Side-chain changes in an antibody Fv designed against a DUF4919 domain-containing protein

Target, a DUF4919 domain-containing protein from Cytophagales bacterium WSM2-2: MNINELSDNELNIFQQVISLCGTMEEKSKQLKDSGTFDKYREIHNQYLRLINTTEDKEEFNEALKRLIFLNWYHMMEPSCFTGLWELDGDTIHESYLHLNDYLKTNKADGELKWMVSYYSHNDWTILLYSEKEMPELTAFVKSVDRTKSHLPDKDVLAKTMIDRGQMGKYFASM

Starting Fv, heavy (HC) and light (LC) variable domains: VH: QVQLQQSGAELMKPGASVKISCKATGYTIKPALSAWVKQRPGHGLEWIGEIYPHFGYINYNEKFKGKATFTADTSSNTAYMQLSSLTSEDSAVYYCARFGGPAYATFYWGQGTTLTVSS VL: DIQMTQTTSSLSASLGDRVTISCRASQDISKYLNWYQQKPDGTVKLLIYYTSSLYSGVPSRFSGSGSGTDYSLTISNLEQEDIATYFCQQYYTYPATFGGGTKLEIK

Backbone model:
């Protein structure tokens, strides 16, 4: 499954989520009963498979950004608003190993760096996975200046976040 | 570091209204869930309700419908709760909080705002 | 609303002791149970989320367990800084509801 097909699958889930009525409990039950949580767990796994199989560097970089976003987002927001529930811990762990390698080998671009800096305001979401085995990621997260938002201007986000899965929707809404 | 800074203590008369502010630093409130919690001596903690500005989602505990009104000013990164038609039963400490995650846990709490309603 | 019951309102223990604080829900809450510490100055902090998951920065002497309707918080090797009131909270069903609290004092 390629990056565009994964984007389309995330958009379908986003449309399901925003169409729900009721309390958070009622929405969560609907998402569970419809199999949406299972579908999104598979999309998350498919992003990692894409990272491990693609020969396209830009596809690799984009998939990594989206995968790290989903790791953070499911820790921060309720499943009834995200569609994310019980992501596979091995997938999360391996995705952070890729990020650690990117930081170690100086491959992370400016966008990935500001994204990880933004996530690091809630450092526990990353340190839970990184502290034992991922020294470069741990050092990066601990060094972040938490007095800054790290976000680009809203105009930049609106232009650069089109068609980028739920990551795009999130940052465009800022 | 993440901080929720609430407005100061209030002394009010019955029948008045009050607006408590909650300014967030270290995260953006628009794509985040905020909650308000009441604590009276001898009555423990009560969940007043929640607001999610990005989705236009507001949900009040039935007990507080008509009493509490939530708003958010995303430009100042500040959430507000207004309490109307104050009575002595509204005398309490009020907390704003940030909650979410897989267990809907409240991982950041404001310092609390003491409201005293007396005639 | 789901009623959360902490039958022990006050508990006295000695430094170094192991204490267990109980919390019972009026119905099955599927481990959607969180524990908070409120210090005497009013400061509230998350300790445990989803029954047994330790929040970042919380000492490992805190642990949580339970299922269904019955949950507990355990503090091993009690320290002076543990003087506080401890609240359980469910958010399985709206609205979130809290136990009445258990005030812990050191002898």
């Amino acid at each position: 499954m390629n990056i565009n097909e994964l984007s389309d699958n995330e958009l379908n889930i986003f449309q399901q989520v925003i169409s729900l009525c009721g309390t958070m409990e009622e929405k969560s039950k609907q998402l569970k009963d419809s199999g949406t949580f299972d579908k999104y767990r598979e999309i998350h796994n498919q992003y990692l498979r894409l990272i491990n199989t693609t020969e396209d560097k830009e596809e690799f970089n984009e998939a990594l950004k989206r995968l790290i976003f989903l790791n953070w987002y499911h820790m921060m927001e309720p499943s009834c608003f995200t569609g994310l529930w019980e992501l596979d811990g091995d997938t999360i762990h391996e995705s952070y190993l890729h990020l650690n390698d990117y930081l170690k080998t100086n491959k992370a671009d400016g966008e990935l760096k500001w994204m990880v800096s933004y996530y690091s305001h809630n450092d526990w979401t990353i340190l839970l996975y990184s502290e034992k085995e991922m020294p470069e990621l741990t050092a990066f997260v601990k060094s972040v200046d938490r007095t800054k938002s790290h976000l680009p201007d809203k105009d930049v986000l609106a232009k650069t976040m089109i068609d980028r899965g739920q990551m795009g929707k999130y940052f465009a809404s800022m | 570091q993440v901080q929720l800074q609430q407005s100061g203590a209030e002394l009010m008369k019955p029948g008045a209204s009050v607006k408590i502010s909650c300014k967030a630093t270290g995260y953006t409130i628009k794509p985040a869930l905020s909650a308000w919690v009441k604590q009276r001596p001898g009555h423990g903690l009560e969940w007043i309700g929640e607001i999610y500005p990005h989705f236009g989602y507001i949900n009040y505990n039935e007990k507080f419908k008509g009493k509490a009104t939530f708003t958010a000013d995303t430009s100042s990164n500040t959430a507000y709760m207004q309490l109307s038609s104050l009575t002595s039963e509204d005398s309490a400490v009020y907390y704003c909080a940030r909650f979410g995650g897989p267990a809907y846990a409240t991982f950041y709490w404001g310092q609390g705002t003491t409201l005293t309603v007396s005639s | 609303d789901i009623q959360m019951t902490q039958t022990t309102s006050s508990l006295s223990a000695s430094l170094g002791d192991r204490v267990t604080i109980s919390c019972r829900a009026s119905q099955d809450i599927s481990k959607y149970l969180n524990w908070y510490q409120q210090k005497p100055d009013g400061t509230v902090k998350l300790l445990i989320y989803y029954t047994s998951s330790l929040y970042s920065g919380v000492p490992s002497r805190f642990s949580g367990s339970g299922s269904g309707t019955d949950y507990s918080l355990t503090i091993s090797n009690l320290e002076q800084e543990d003087i506080a009131t401890y609240f359980c909270q469910q958010y399985y069903t709206y609205p979130a509801t809290f136990g009445g609290g258990t005030k812990l004092e050191i002898k």

Numbering is sequential along each chain and follows no antibody scheme. Binder residues are marked HC or LC, and unmarked residues belong to the target. All structures and effects on binding are computed, and none comes from experiment.

The site is largely helical and rich in methionines and aromatic residues. In the starting complex, CDR-H1 lies against Tyr170, Ser173 and Met174, while the rings of CDR-H2 gather around Phe81. CDR-H3 runs along Met76, Glu77 and Pro78 and reaches Asn122 and Trp124. The light chain touches Met24, Glu25, Trp85 and Trp124. Each step is made on, and compared with, the best design so far, called the template.

Step 1. The model says HC Y57S/Y104I greatly weakens the interface. In the template, HC Tyr57 rests against Met24 and Phe81, and HC Tyr104 lies on Pro78 while hydrogen-bonding to Ser28. The variant cannot be placed reliably on the target. Serine probably covers too little of the nonpolar surface, and isoleucine has no hydroxyl, but the two effects cannot be separated. The starting design remains the template.

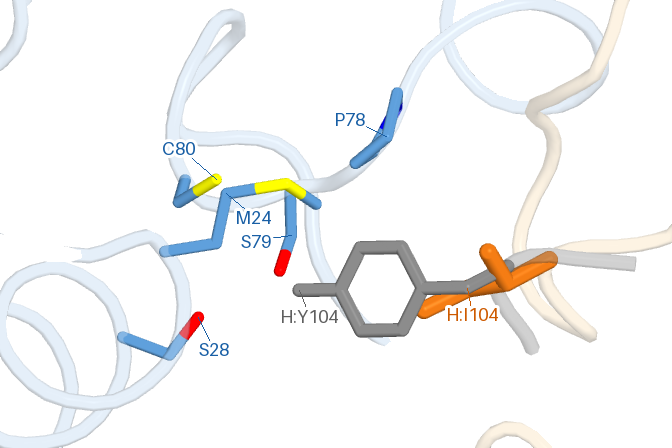
HC Y104I near Met24, Ser28 and Pro78, with the old side chain in gray, the new one in orange and target residues in blue. Only one of the repeated predictions is pictured each time, with dashes for its possible hydrogen bonds; some don't hold up in repeat predictions, and the text doesn't count them.

Step 2. For HC Y52L/G100D, predicted binding is much lower. HC Tyr52 originally meets Phe81, and HC Gly100 only grazes Met76 and Pro78. No dependable complex emerges for the variant. Losing an aromatic partner for Phe81 may be costly, as may placing a carboxylate beside nonpolar side chains. Neither change is kept.

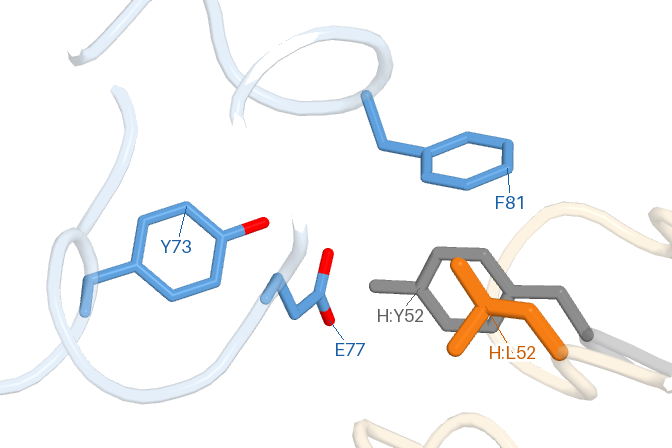
HC Y52L with target residues Tyr73, Glu77 and Phe81.

Step 3. HC F55K/Y104G makes predicted binding weaker. HC Phe55 covers Ile18 and Phe81, and HC Tyr104 engages Ser28 and Pro78, whereas neither replacement holds a consistent contact. The Fv shifts, so that CDR-H1 gives up contacts with Tyr170, Ser173 and Met174 and finds others at Tyr118, His121 and Ser149. One or both rings thus appear to help orient the binder. The template is unchanged.

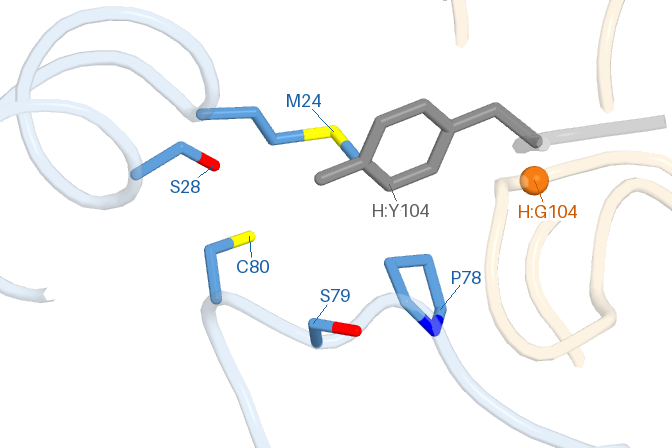
HC Y104G with target residues Met24, Ser28 and Pro78.

Step 4. The model says HC P31Y/L33I weakens the interface severely. HC Pro31 sits against Tyr170 and Met174, and HC Leu33 against Pro78 and Phe81, but the variant's placement is too uncertain to assign contacts. A bulky ring or a β-branched side chain may disturb the fit of CDR-H1. Both changes are dropped.

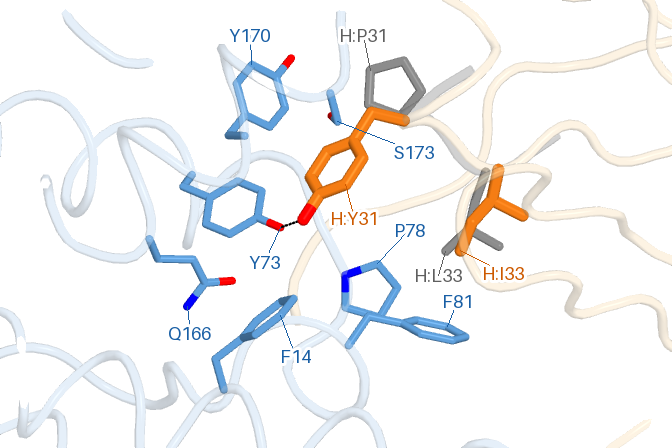
HC P31Y/L33I with target residues Pro78, Phe81, Tyr170 and Ser173.

Step 5. For HC G101I/Y108F, modelled binding is far lower. The template has a main-chain hydrogen bond between HC Gly101 and Met76, and HC Tyr108 hydrogen-bonds to Asn122 and Trp124. The variant has no well-defined binding mode. Isoleucine may obstruct the close approach of the backbones, while phenylalanine lacks the hydrogen-bonding hydroxyl of tyrosine. The template stands.

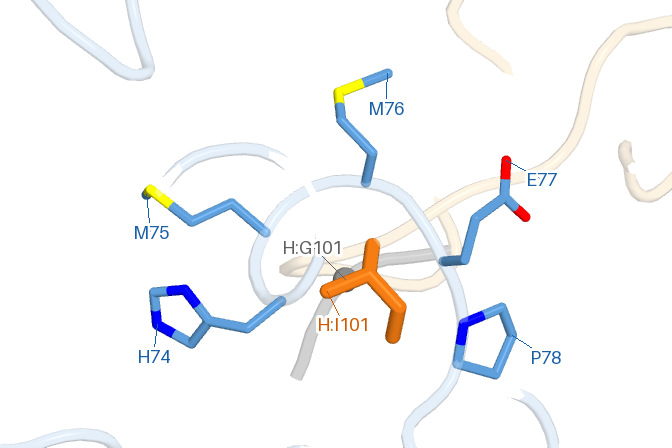
HC G101I beside the target segment from His74 to Pro78.

Step 6. HC G100Y/G101F makes predicted binding much weaker. The template's glycines pass close to Met76, with HC Gly101 bonded to its backbone. With large rings at both positions, the model finds no trustworthy arrangement. Crowding or the loss of a conformation that needs glycine could be responsible, and the pair is discarded.

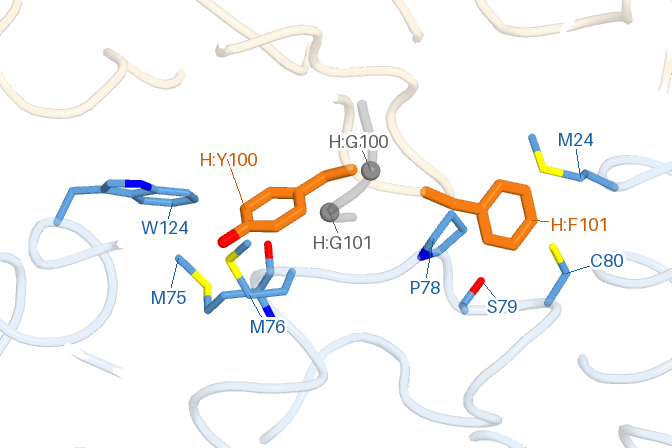
HC G100Y/G101F laid onto the template's pose, near Met75, Met76, Pro78 and Trp124.

Step 7. The model says HC P31H/LC T93S strengthens the interface. HC His31 keeps the contacts that proline makes with Tyr170 and Met174, and adds packing and a hydrogen bond at Ser173. LC Ser93 retains the hydrogen bond to Glu25 without threonine's packing, and HC Phe107 loses touch with Met76. The new interaction at Ser173 is a plausible source of the gain, although it is not isolated. This variant becomes the template.

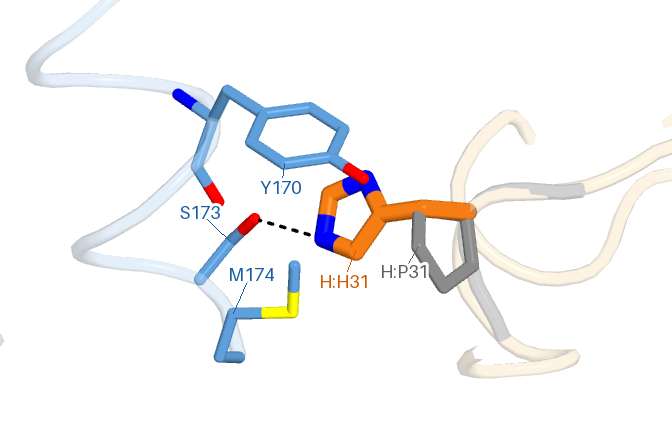
HC P31H with target residues Tyr170, Ser173 and Met174.

Step 8. For HC G26D/L33F, predicted binding is much lower. Where glycine only brushes His121, HC Asp26 forms a salt bridge with Arg146 and a backbone hydrogen bond to Asn122. HC Phe33 adds Met24 to leucine's contacts with Pro78 and Phe81, and CDR-H3 also gains contacts. However, the hydrogen bonds from HC Tyr52 to Glu77 and from HC Gly101 to Met76 disappear. These central bonds may outweigh everything gained. The step 7 template is retained.

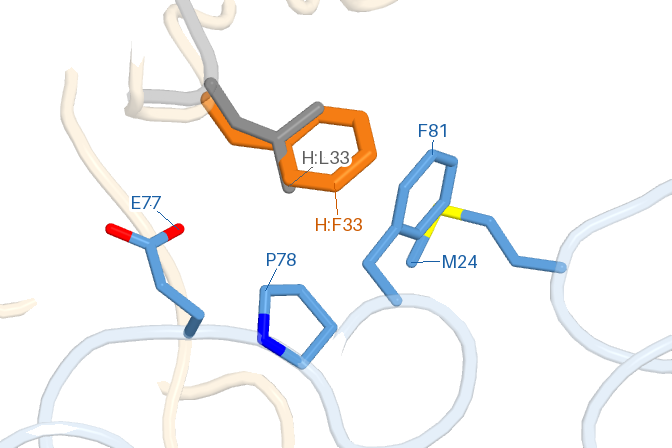
HC L33F with target residues Met24, Glu77, Pro78 and Phe81.

Step 9. HC T28R/F107L makes computed binding weaker. HC Arg28 lies more fully against Met174 than threonine does, but HC Leu107 gives up phenylalanine's contact with Trp124 and merely skims Met76. Although HC Tyr104 gains a hydrogen bond to Ser79, LC Tyr32 leaves Trp85 and LC Ser93 loses its bond to Glu25. Reduced aromatic packing on the tryptophans may explain the decline. The changes are not kept.

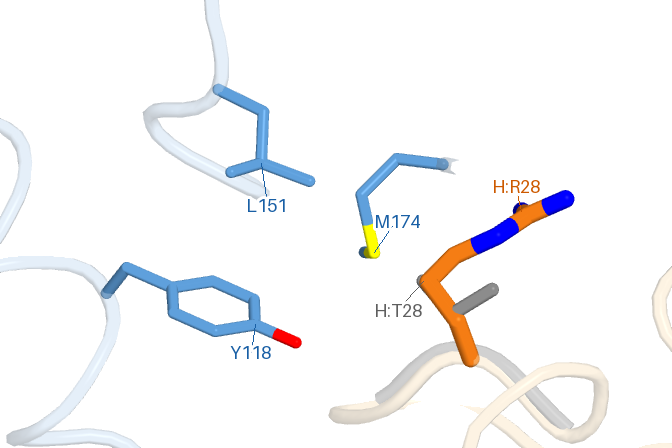
HC T28R with target residues Tyr118, Leu151 and Met174.

Step 10. The model says HC Y57P/Y108N sharply weakens the interface. The changes remove one ring from Met24 and Phe81 and another from Asn122, and the resulting complex is poorly defined. Proline may distort CDR-H2, and asparagine is probably too short to reproduce tyrosine's packing and hydrogen bond at Asn122. The template stays as it is.

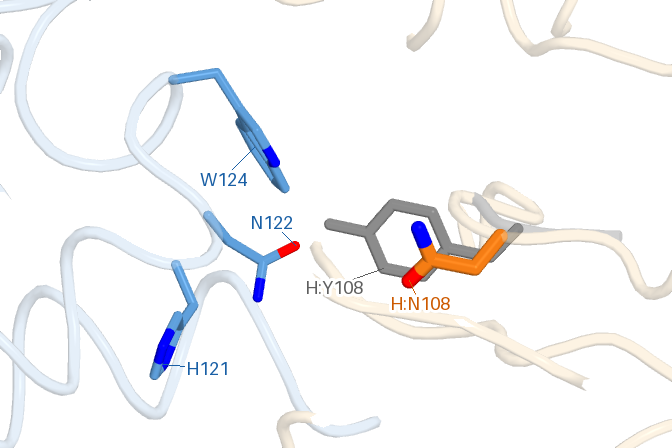
HC Y108N with target residues His121, Asn122 and Trp124.

Step 11. For HC Y57N/P102T, expected binding is far lower. The ring that covers Met24 and Phe81 is again removed, along with HC Pro102, which lightly touches His74 and Met75. The variant cannot be positioned with confidence. Together with steps 1 and 10, this suggests that HC Tyr57 matters, though another change accompanies it each time. The variant is set aside.

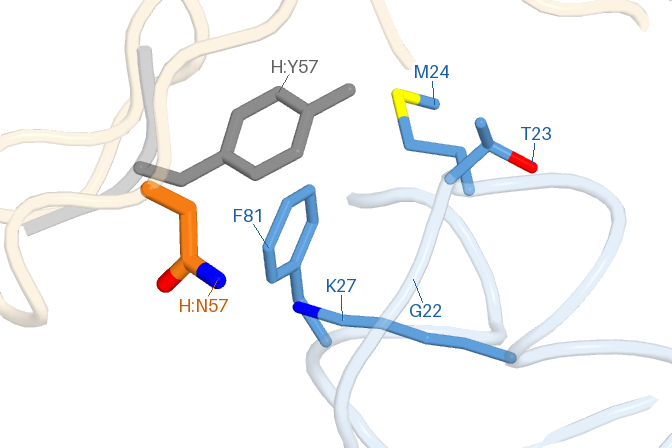
HC Y57N with target residues Thr23, Met24, Lys27 and Phe81.

Step 12. HC G100I/P102F makes predicted binding stronger. Both positions previously make only marginal contact. Now HC Ile100 packs against Met76 and Trp124, while HC Phe102 meets Met75 and Trp124 and forms a main-chain hydrogen bond with Met75. Elsewhere, HC Leu33 moves from Pro78 to Met24, HC Glu50 meets Met24 as HC Phe99 leaves it, and HC Tyr52 settles against Glu77. HC Tyr104 loses its bond to Ser28. Covering the methionine and tryptophan patch with nonpolar side chains probably more than offsets the losses. Both changes enter the template.

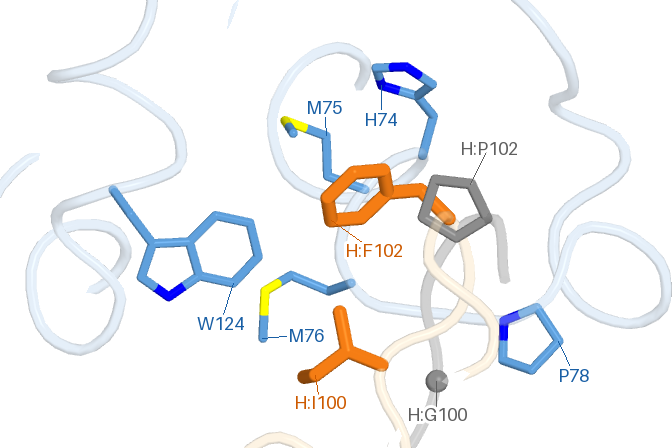
HC G100I/P102F with target residues Met75, Met76 and Trp124.

Step 13. The model says HC F55Y/G101Y greatly weakens the interface. HC Tyr55 still covers Ile18 and Phe81, and adds contact with Phe14 and a hydrogen bond to the Phe81 backbone. HC Tyr101 spreads over Glu77, Pro78, Ser79 and Trp85 and hydrogen-bonds to Ser79, but glycine's main-chain bond to Met76 is gone. Packing is also lost between HC His31 and Met174, HC Glu50 and Met24, and HC Tyr104 and Trp85. As in step 8, new side-chain contacts seem a poor exchange for the backbone pairing. The step 12 template is retained.

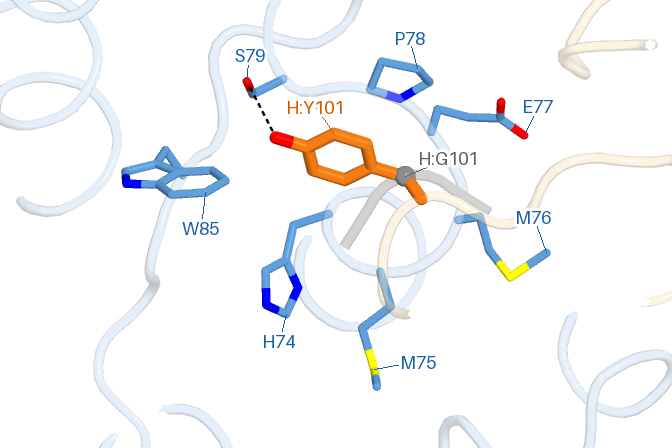
HC G101Y with target residues Met76, Glu77, Pro78, Ser79 and Trp85.

Step 14. For HC H31R/LC S93T, predicted binding is higher. HC Arg31 preserves histidine's hydrogen bond to Ser173 and its packing against Tyr170 and Met174, and also hydrogen-bonds to Tyr73. Its long aliphatic stem and polar tip appear to suit this mixed surface. LC Thr93, the starting residue restored, grazes Glu25, whereas serine in the template has no persistent contact. HC Tyr57 gains a hydrogen bond to the Met24 backbone. The contacts point to arginine as the larger contributor without proving it, and both changes are carried forward.

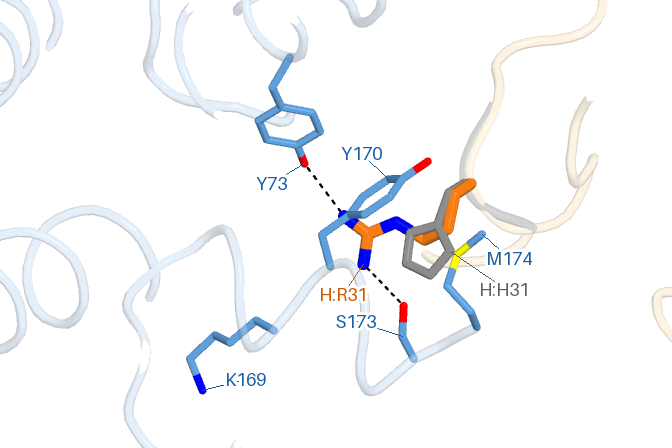
HC H31R with target residues Tyr73, Tyr170, Ser173 and Met174.

Step 15. HC E50L/F55I makes modelled binding much weaker. In the template, HC Glu50 touches Met24 and HC Phe55 rests on Phe81. The variant yields no reliable complex. Isoleucine may be a poor substitute for ring-to-ring packing, and leucine, though chemically suited to methionine, may alter the base of CDR-H2. The step 14 template is retained.

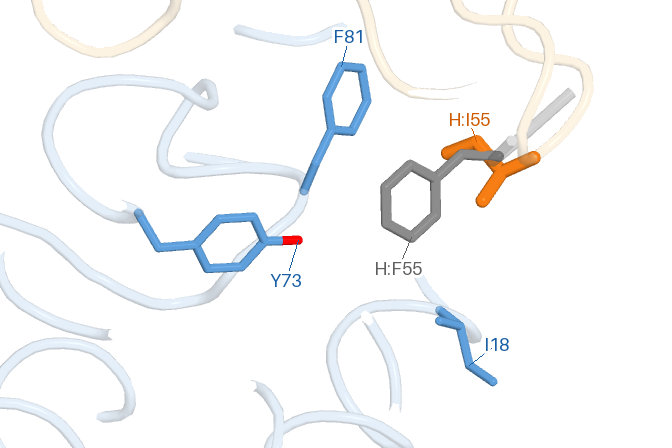
HC F55I with target residues Ile18, Tyr73 and Phe81.

Step 16. The model says HC L33Q/LC Y94W weakens the interface. Contacts at the changed positions do not explain this, since HC Gln33 meets Met24 as leucine does, and LC Trp94, like tyrosine, hardly reaches Glu25. The effect may be indirect. LC Tyr91 gains contact with Met24, but HC Glu50 loses it, and HC Tyr57 loses both its packing on Thr23 and its bond to the Met24 backbone. Neither change is adopted.

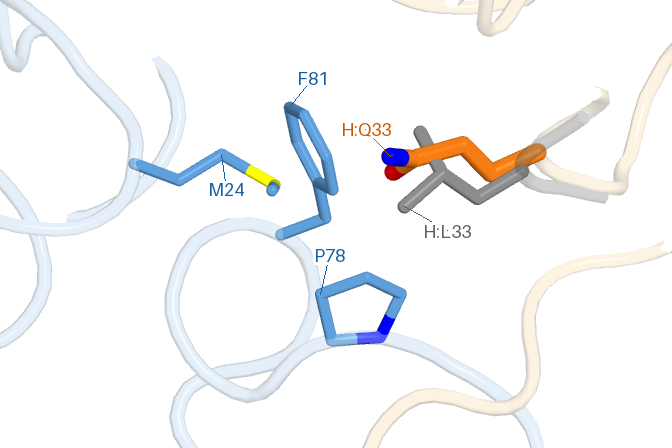
HC L33Q with target residues Met24, Pro78 and Phe81.

Step 17. For HC F55Y/LC Y55L, predicted binding is lower. HC Tyr55 stays on Phe81 and adds a hydrogen bond to its backbone, while LC Leu55 loses tyrosine's faint contact with Trp124. The salt bridge between HC Arg98 and Glu77 also disappears, which may cost more than the new bond provides. The template is unchanged.

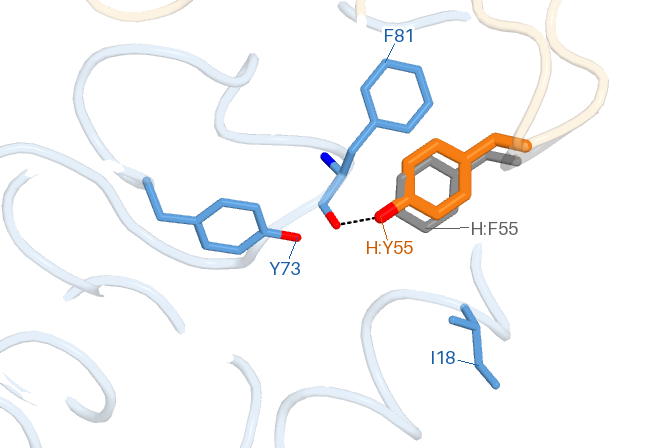
HC F55Y with target residues Ile18, Tyr73 and Phe81.

The best design is the template from step 14, which differs from the start by HC P31R/G100I/P102F. Its interface is modelled with confidence, and its predicted binding is far stronger than that of the starting Fv.

Final Fv: VH: QVQLQQSGAELMKPGASVKISCKATGYTIKRALSAWVKQRPGHGLEWIGEIYPHFGYINYNEKFKGKATFTADTSSNTAYMQLSSLTSEDSAVYYCARFIGFAYATFYWGQGTTLTVSS VL: DIQMTQTTSSLSASLGDRVTISCRASQDISKYLNWYQQKPDGTVKLLIYYTSSLYSGVPSRFSGSGSGTDYSLTISNLEQEDIATYFCQQYYTYPATFGGGTKLEIK

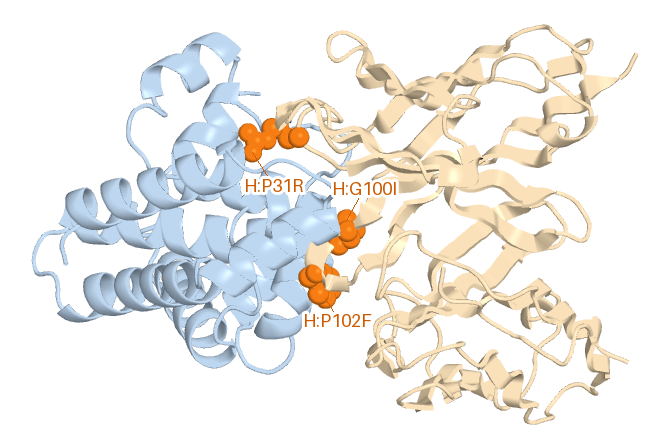
The final complex, with the target in pale blue, the binder in pale orange and side chains that differ from the start as orange spheres.

Because every step combines changes, preferences at single positions are inferences. The predictions favor a CDR-H3 that pairs its backbone with Met75 and Met76, with HC Gly101 flanked by hydrophobic HC Ile100 and HC Phe102 to cover those methionines and Trp124. Around this core, they favor aromatic HC Phe107 on Trp124, hydrogen-bonding HC Tyr108 at Asn122 and Trp124, and positively charged HC Arg98 opposite Glu77. Phe81 is best served by the rings of HC Tyr52, HC Phe55 and HC Tyr57, the last also covering Met24. HC position 31 suits a residue that both packs against Tyr170 and Met174 and hydrogen-bonds to Ser173, as histidine and arginine do.

The predictions disfavor a bulky residue in place of HC Gly101, loss of the CDR-H2 rings or of HC Tyr104, and replacement of HC Leu33 by isoleucine, phenylalanine or glutamine. They also argue against adding contacts at the expense of the backbone bond to Met76 or the polar interactions with Glu77.